Biochemist: Which surface does this minibinder cover? The target is a nucleotidyltransferase domain-containing protein from Thermoleophilia.

Target sequence: MRETGGVTKVDAGTSVPPIGALERDRLARALDRDHVVAGMLFGSQAAGHAGALSDIDIAVWLDPELPGEERIALRRDLSLAAIEALGTDEIDMVVLNGAPPLLRHRVLAGGTRLFDRDPRARVRLETKAMLDYFDTAPLRQVLAAGRRRRIEEERFGRR

Starting binder: MREEFRERLIKLGKKFPRIVQRLKKSDDDRDLVEVLKPIERRVDYILHSGDGPSPESIEFVFRVLRDVADQFEE

A model of the two together, with the target as the first chain:
């Protein structure tokens, strides 16, 4: 975007995250290990615009058979591996297996895949997360948010 | 949401009984079969309840189900 210097809106059309292809590959290799099913970037990194101060939002699916204590330890180990791979501690590591349905939805709807170590387990986990999202209260909140946005877009509702 | 998007999601959901039948041929896929088995019913229920889902919810469902269908469709 060299022709549009100093533009405040130039980032809206860019799909390039602040971490480049080499960093993404290093990150994927660091996280692609036993008991990790798949990994994703989400948040501003996945949307293709990350300010200089944005955290790097990472989400993982872990082995659903992994006991809770081992899951906690693995999350910590993965966070450390991500910090080493990227050279920054501005990392947010989310384990999707225990995450609230709304967070799962945000990650799955807007995230970008880093790696997929076990495609069949991933598909099972993500389909179940989708079903849980629709079978619980978060589905009603999403529907209400859509109605609120439509009302806010109408001329009457804002004035 | 338009009727066109509703029809596309219904059509996508209708692929799942066939996918499930194919997967039932292998014991390795038992857990996956149980998760996928209700998909057609759940899509139908979501589309016919209340005011209908938000565009964001439809997009979410499309992304998940299409990815699954693409993985297991011949």
């Amino acid at each position: 975007m060299r022709e549009t210097g100093g533009v405040t809106k130039v980032d809206a059309g860019t799909s390039v995250p602040p971490i480049g292809a080499l960093e993404r590959d290093r990150l994927a290799r660091a996280l692609d290990r036993d008991h990790v099913v798949a990994g994703m970037l989400f948040g501003s990194q996945a949307a293709g615009h990350a300010g200089a101060l944005s955290d790097i939002d990472i989400a993982v699916w872990l082995d659903p058979e992994l006991p809770g204590e081992e899951r906690i330890a693995l999350r910590r180990d993965l966070s450390l591996a991500a910090i080493e791979a990227l050279g920054t501690d501005e990392i947010d590591m989310v384990v999707l297996n225990g995450a609230p349905p709304l967070l799962r939805h945000r990650v799955l709807a807007g995230g970008t895949r880093l790696f997929d170590r076990d495609p069949r387990a991933r598909v099972r986990l993500e389909t179940k997360a989708m079903l849980d999202y629709f079978d619980t209260a978060p589905l009603r909140q999403v529907l209400a948010a859509g109605r609120r946005r439509r009302i806010e877009e109408e001329r009457f509702g804002r004035r | 949401m338009r009727e066109e998007f509703r029809e596309r999601l219904i059509k996508l959901g209708k692929k799942f009984p066939r996918i499930v039948q194919r997967l039932k041929k292998s014991d390795d896929d038992r857990d996956l079969v149980e998760v996928l088995k209700p998909i057609e019913r759940r899509v139908d229920y979501i589309l016919h309840s209340g005011d209908g889902p938000s565009p964001e919810s439809i997009e979410f469902v499309f992304r998940v189900l299409r990815d699954v269908a693409d993985q297991f469709e011949e």

Structural biologist: A helical face that mixes hydrophobic and charged side chains, met mainly by the binder's second and third helices. All structures and effects on binding here are computed, not measured. Residues numbered above 100 are the target's; the rest are the binder's.

Biochemist: R42, in helix 2, touches L131 and forms a salt bridge with D135. Does R42F reduce the binder's hold?

Structural biologist: No, the predicted hold is about the same, so the start remains the running best. The binder shifts, F42 meets F134, and R41 takes over the bridge, perhaps offsetting the loss.

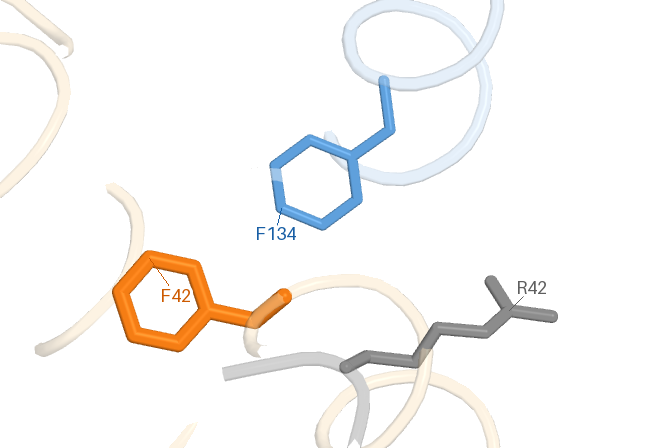
R42F beside F134, with the old side chain gray, the new one orange and target residues blue. Only one of the repeated predictions is pictured each time, with dashes for its possible hydrogen bonds; some don't hold up in repeat predictions, and the text doesn't count them.

Biochemist: E3, in helix 1, has no steady target contact, while F60, in helix 3, touches H105, L108, A109, M130, Y133 and F134. Do E3P and F60L together change the hold?

Structural biologist: Yes, it is predicted to weaken, with no reliable placement of the binder. Proline could disturb the helix, or leucine could underfill the site.

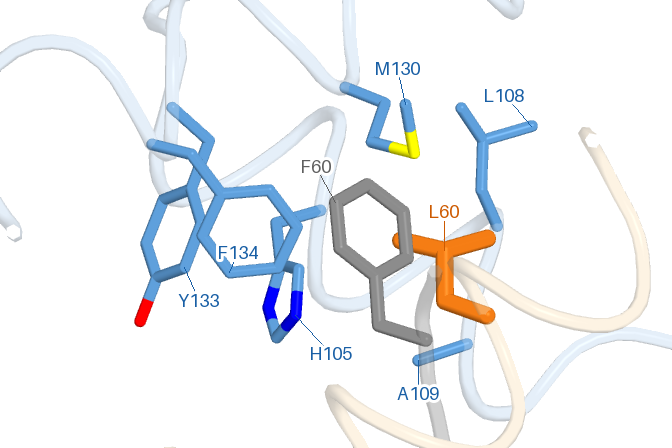
F60L with H105, L108, A109, M130, Y133 and F134.

Biochemist: V35, in helix 2, lies against R124 and T127. Would V35N bind less well than the running best?

Structural biologist: No, it is predicted to bind better and becomes the running best. The binder shifts: N35 meets L131, L32 reaches T127, and D29 trades R120 for R124. Asparagine may suit these polar surroundings, though the gain could come from the repositioning.

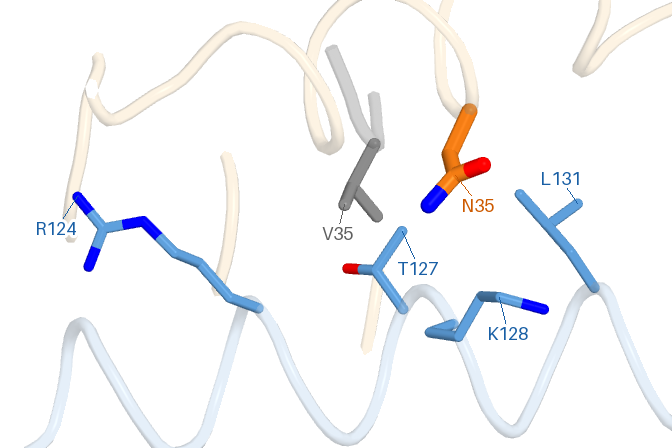
V35N with R124, T127, K128 and L131.

Biochemist: I39, in helix 2, now touches M130. Does I39M loosen the hold?

Structural biologist: No, the predicted hold is unaffected, and I39 stays. Methionine also touches M130, so one hydrophobic side chain seems to stand in for another.

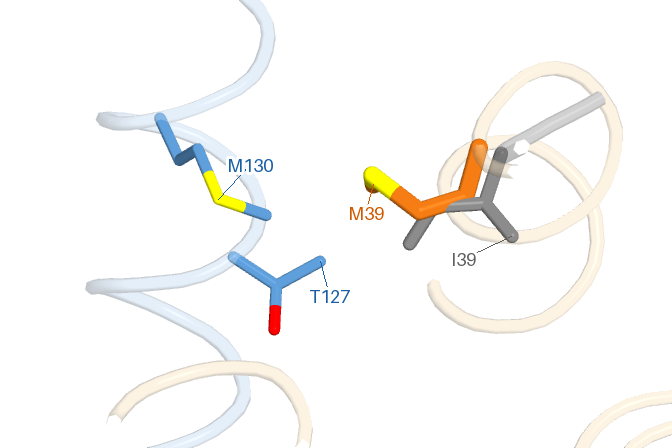
I39M with T127 and M130.

Biochemist: R42 now touches L131 and F134, and F72, in helix 3, touches R120, V123 and R124. Do R42Y and F72L make a difference?

Structural biologist: Yes, a large predicted loss. The binder shifts, Y42 keeps only F134, and L72 has no steady contact. Leucine may be too short, but the pair doesn't isolate that.

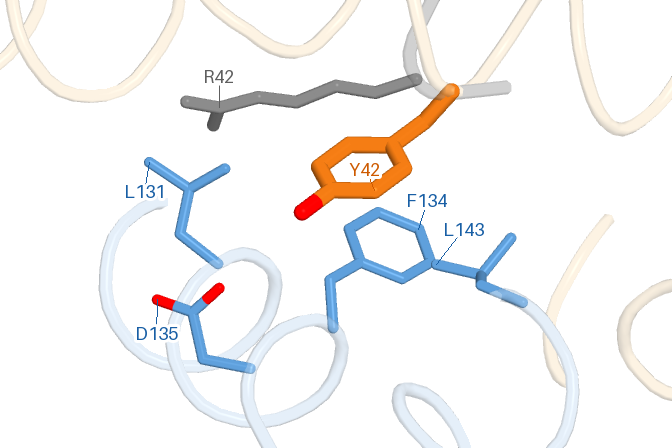
R42Y with L131, F134, D135 and L143.

Biochemist: I39 rests on M130, and R63, in helix 3, hydrogen-bonds to L108's backbone. Would I39R with R63Y bind less well?

Structural biologist: Yes, far less well in the prediction, which finds no dependable arrangement. A charge beside M130 or the loss of that hydrogen bond could be responsible.

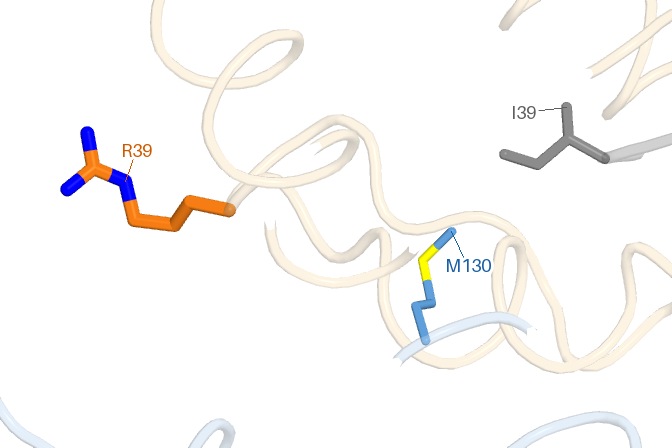
I39R with M130, laid onto the earlier pose.

Biochemist: V64, in helix 3, contacts E126, T127 and M130, and F72 covers R120, V123 and R124. Do V64P and F72L reduce the hold?

Structural biologist: Yes, the predicted hold drops sharply, and the binder's position is uncertain. Proline probably disrupts the helix, though F72L may contribute.

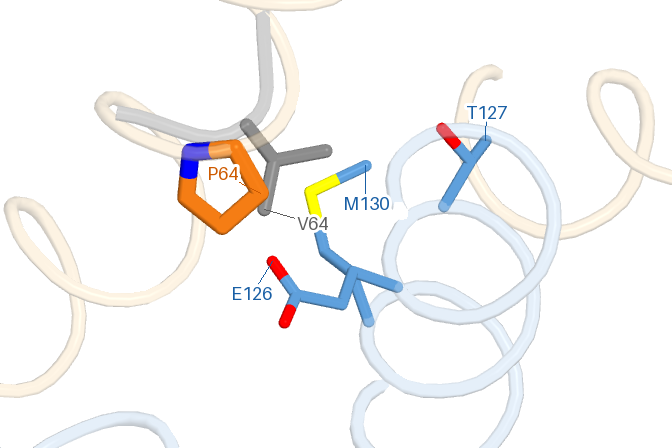
V64P with E126, T127 and M130, laid onto the earlier pose.

Biochemist: E56, in helix 3, touches A109. If we swap in E56A, does the binder hold differently?

Structural biologist: Not really; the prediction is much as before, and E56 stays. Alanine still reaches A109, suggesting the acid group adds little here.

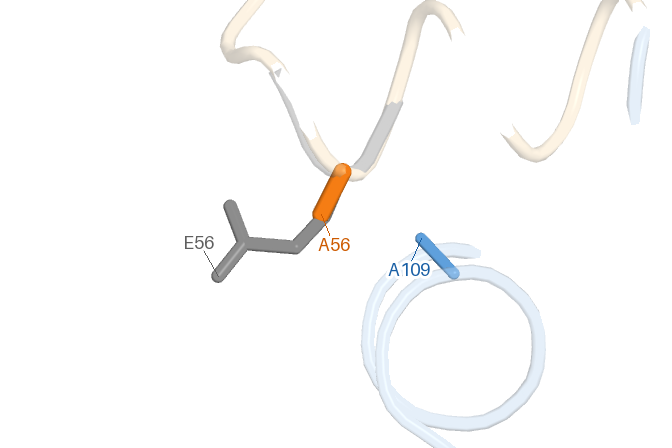
E56A beside A109.

Biochemist: Would I39E, at the contact with M130, bind less well than the running best?

Structural biologist: Yes, predicted binding is far worse, with no trustworthy placement. Methionine is tolerated here, so the likely problem is a charge against a hydrophobic neighbour.

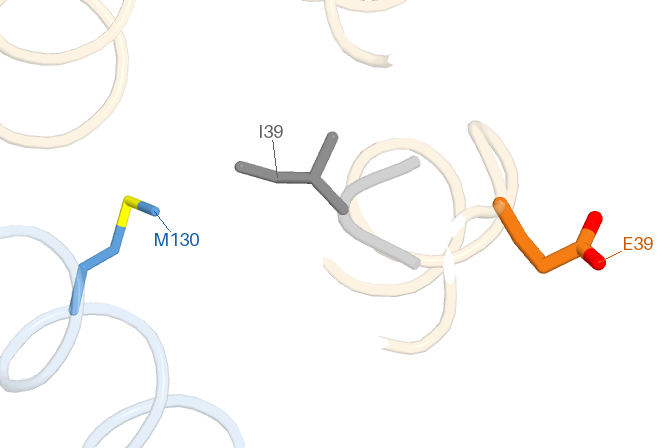
I39E with M130, laid onto the earlier pose.

Biochemist: D29, in a loop, forms a salt bridge with R124, and V64 meets E126, T127 and M130. Do D29V and V64I weaken the hold?

Structural biologist: Yes, greatly, according to the prediction. V29 only grazes R120 and R124, while I64 keeps valine's partners. The missing bridge is a plausible cause, but so is isoleucine's bulk.

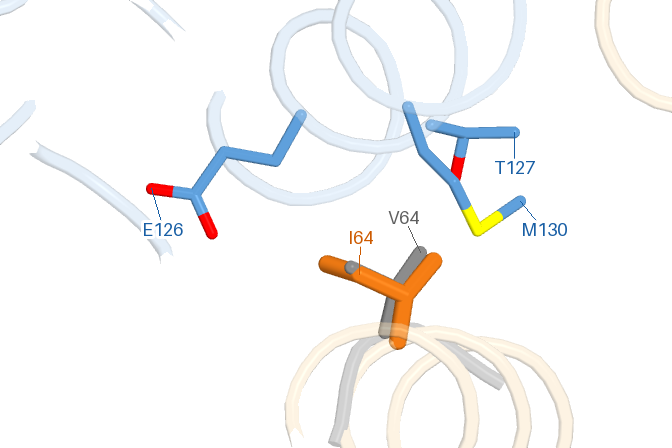
V64I with E126, T127 and M130.

Biochemist: R42 touches L131 and F134, and V68, in helix 3, touches V123. Does the hold change with R42Y and V68T?

Structural biologist: Yes, the predicted hold improves, and both enter the running best. Y42 lies against F134 and P138, T68 just brushes V123 and T127, and Y45 reaches V142. The ring may suit that hydrophobic patch, but neither replacement can be credited alone, especially as R42F changes little.

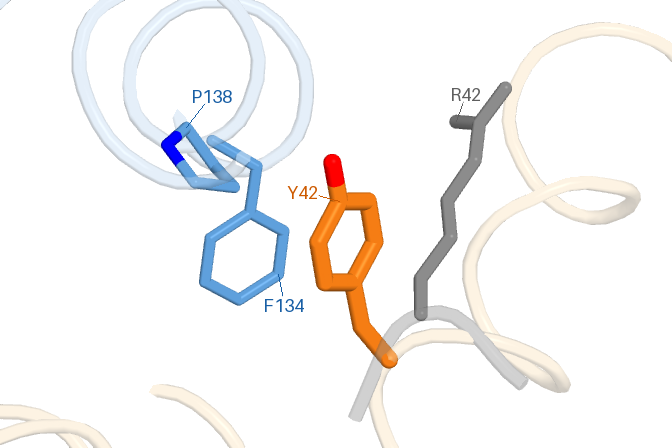
R42Y with F134 and P138.

Biochemist: D29 pairs with R124, and F72 now touches R120 and V123. Would D29I with F72L bind less well?

Structural biologist: Yes, far less well, and the prediction cannot place the binder reliably. Losing the charge, the ring or both could explain it.

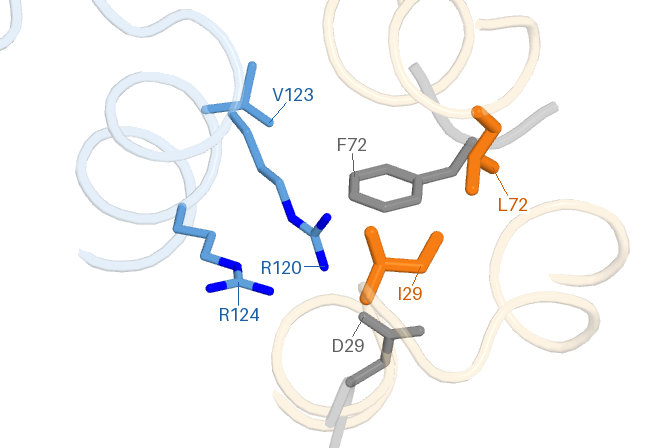
F72L and D29I with R120, V123 and R124.

Biochemist: E56 touches A109 and now hydrogen-bonds to G110's backbone, while V64 keeps its usual partners. Do E56Q and V64I reduce the hold?

Structural biologist: Yes, the computed hold is reduced. Q56 loses steady contact, and I64 still meets E126, T127 and M130. E56A being tolerated earlier casts some suspicion on isoleucine, without settling it.

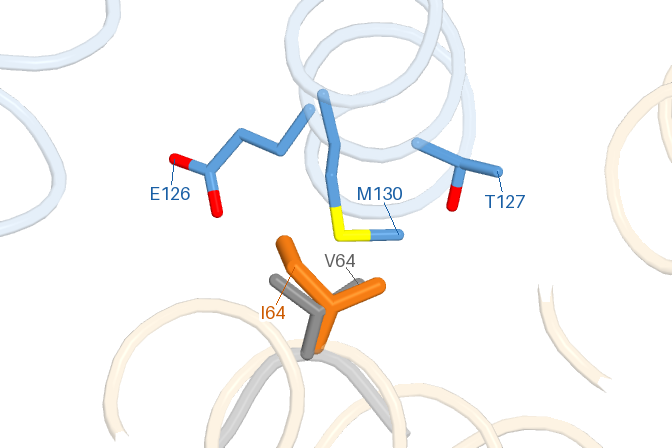
V64I with E126, T127 and M130.

Biochemist: If V64Q alone goes against E126, T127 and M130, does the binder hold differently?

Structural biologist: Yes, it is predicted to lose much of its hold, and no clear arrangement emerges. A longer, polar side chain probably fits poorly in valine's compact space.

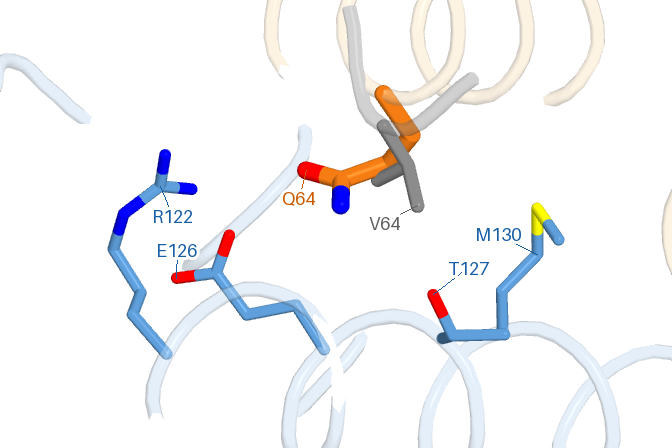
V64Q with R122, E126, T127 and M130.

Biochemist: F60 now contacts H105, L108, A109 and M130. Would F60L alone bind less well?

Structural biologist: Yes, far less well in the prediction. Leucine keeps only H105 and L108, apparently unable to span the site as the ring does.

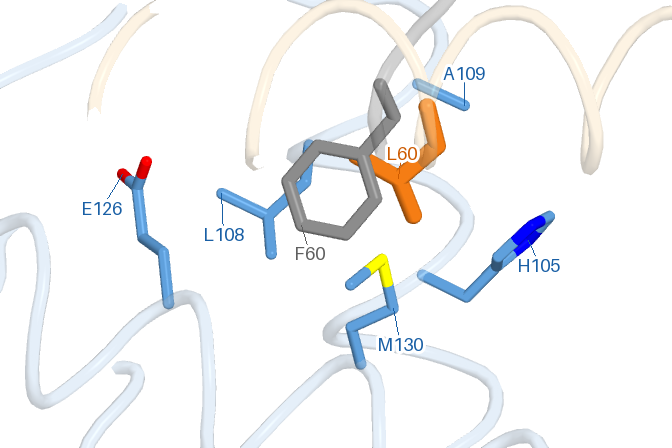
F60L with H105, L108, A109, E126 and M130.

Biochemist: S57, in helix 3, hydrogen-bonds to H105. Does S57T reduce the hold?

Structural biologist: No, the predicted hold becomes firmer, making this the running best. Threonine keeps the hydrogen bond and also nestles against H105, probably through its extra methyl group.

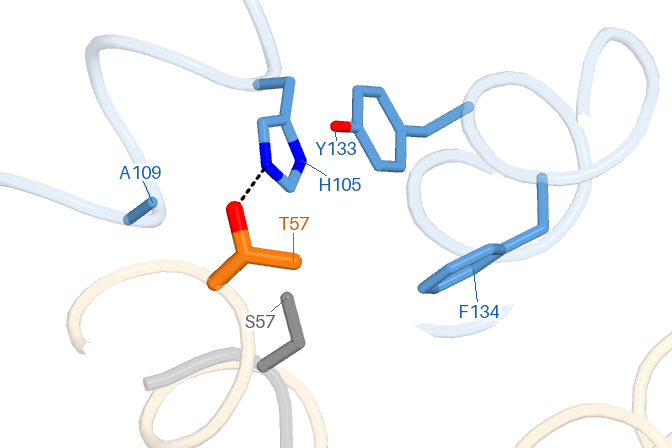
S57T with H105, A109, Y133 and F134.

Biochemist: With T57 present, F60 still touches H105, L108, A109 and M130. Does swapping in F60L change the hold?

Structural biologist: Yes, the modelled hold weakens. Leucine retains L108 and A109 but misses H105 and M130, again suggesting it is too small.

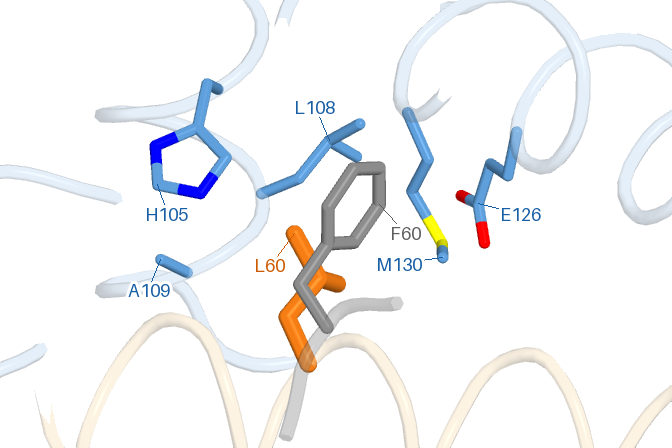
F60L among H105, L108, A109, E126 and M130.

Biochemist: V43, in helix 2, has no steady target contact. Would V43L bind less well?

Structural biologist: No, it is expected to bind about as well, and V43 stays. Leucine makes no steady contact either; Y42 gains a hydrogen bond to D135 without evident benefit.

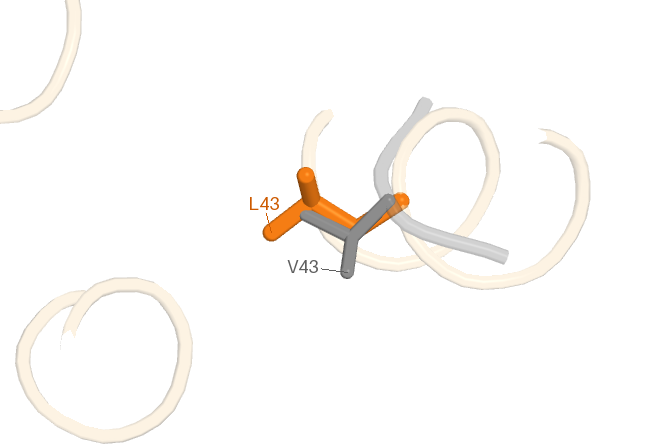
V43L, with no target residue close enough to draw.

Biochemist: I39 now lacks steady target contact, while F60 meets H105, L108, A109 and M130. Do I39M and F60L together reduce the hold?

Structural biologist: Yes, the predicted loss is large. M39 reaches M130, but L60 keeps only L108 and A109. Given the single replacements, F60L is the likelier cause.

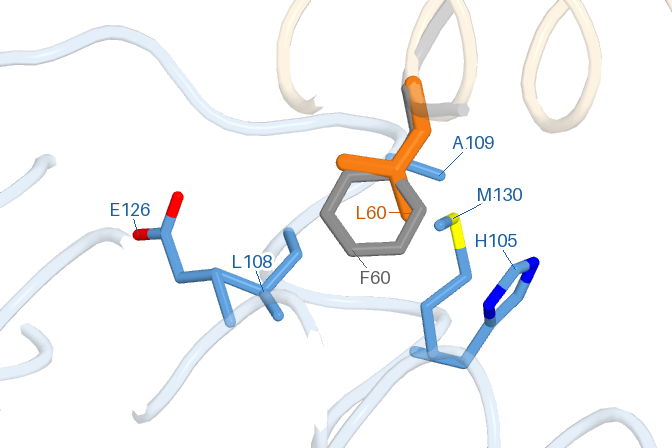
F60L near H105, L108, A109, E126 and M130.

Biochemist: Which design is best overall?

Structural biologist: The one carrying V35N, R42Y, S57T and V68T. It is predicted to bind far better than the start, with a confidently modelled interface.

Final binder: MREEFRERLIKLGKKFPRIVQRLKKSDDDRDLVENLKPIERYVDYILHSGDGPSPETIEFVFRVLRDTADQFEE

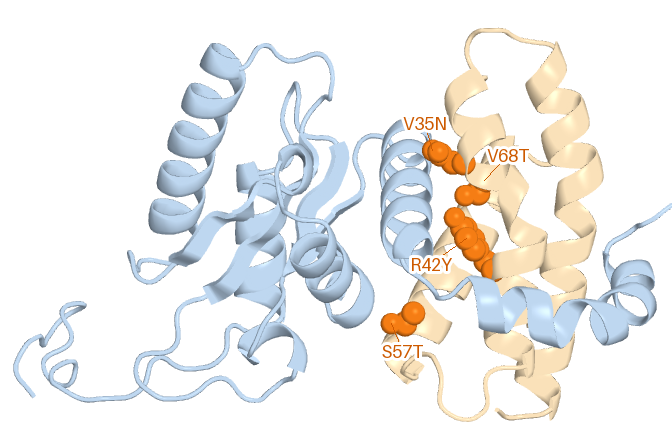
The final complex, with the target pale blue, the binder pale orange and side chains that differ from the start as orange spheres.

Biochemist: So what does this target want from a binder?

Structural biologist: The predictions favor a hydrophobic centre on helix 3: phenylalanine at 60 spanning H105, L108, A109 and M130, with compact valine at 64, and V61 against M130 and F134. Around it, they favor threonine at 57 against H105 and asparagine at 35, which in the final model hydrogen-bonds to T127. Tyrosine at 42, over L131 and F134, and threonine at 68 are supported only as a pair.

At the edges, the best design keeps D29 paired with R124, D67 with R122, R63 bonded to L108's backbone and F72 against R120, although none is tested alone. The predictions argue against leucine at 60, glutamine at 64 and glutamate at 39. With less certainty, because the replacements come in pairs, they also disfavor proline or isoleucine at 64, arginine at 39, leucine at 72 and hydrophobic residues at 29.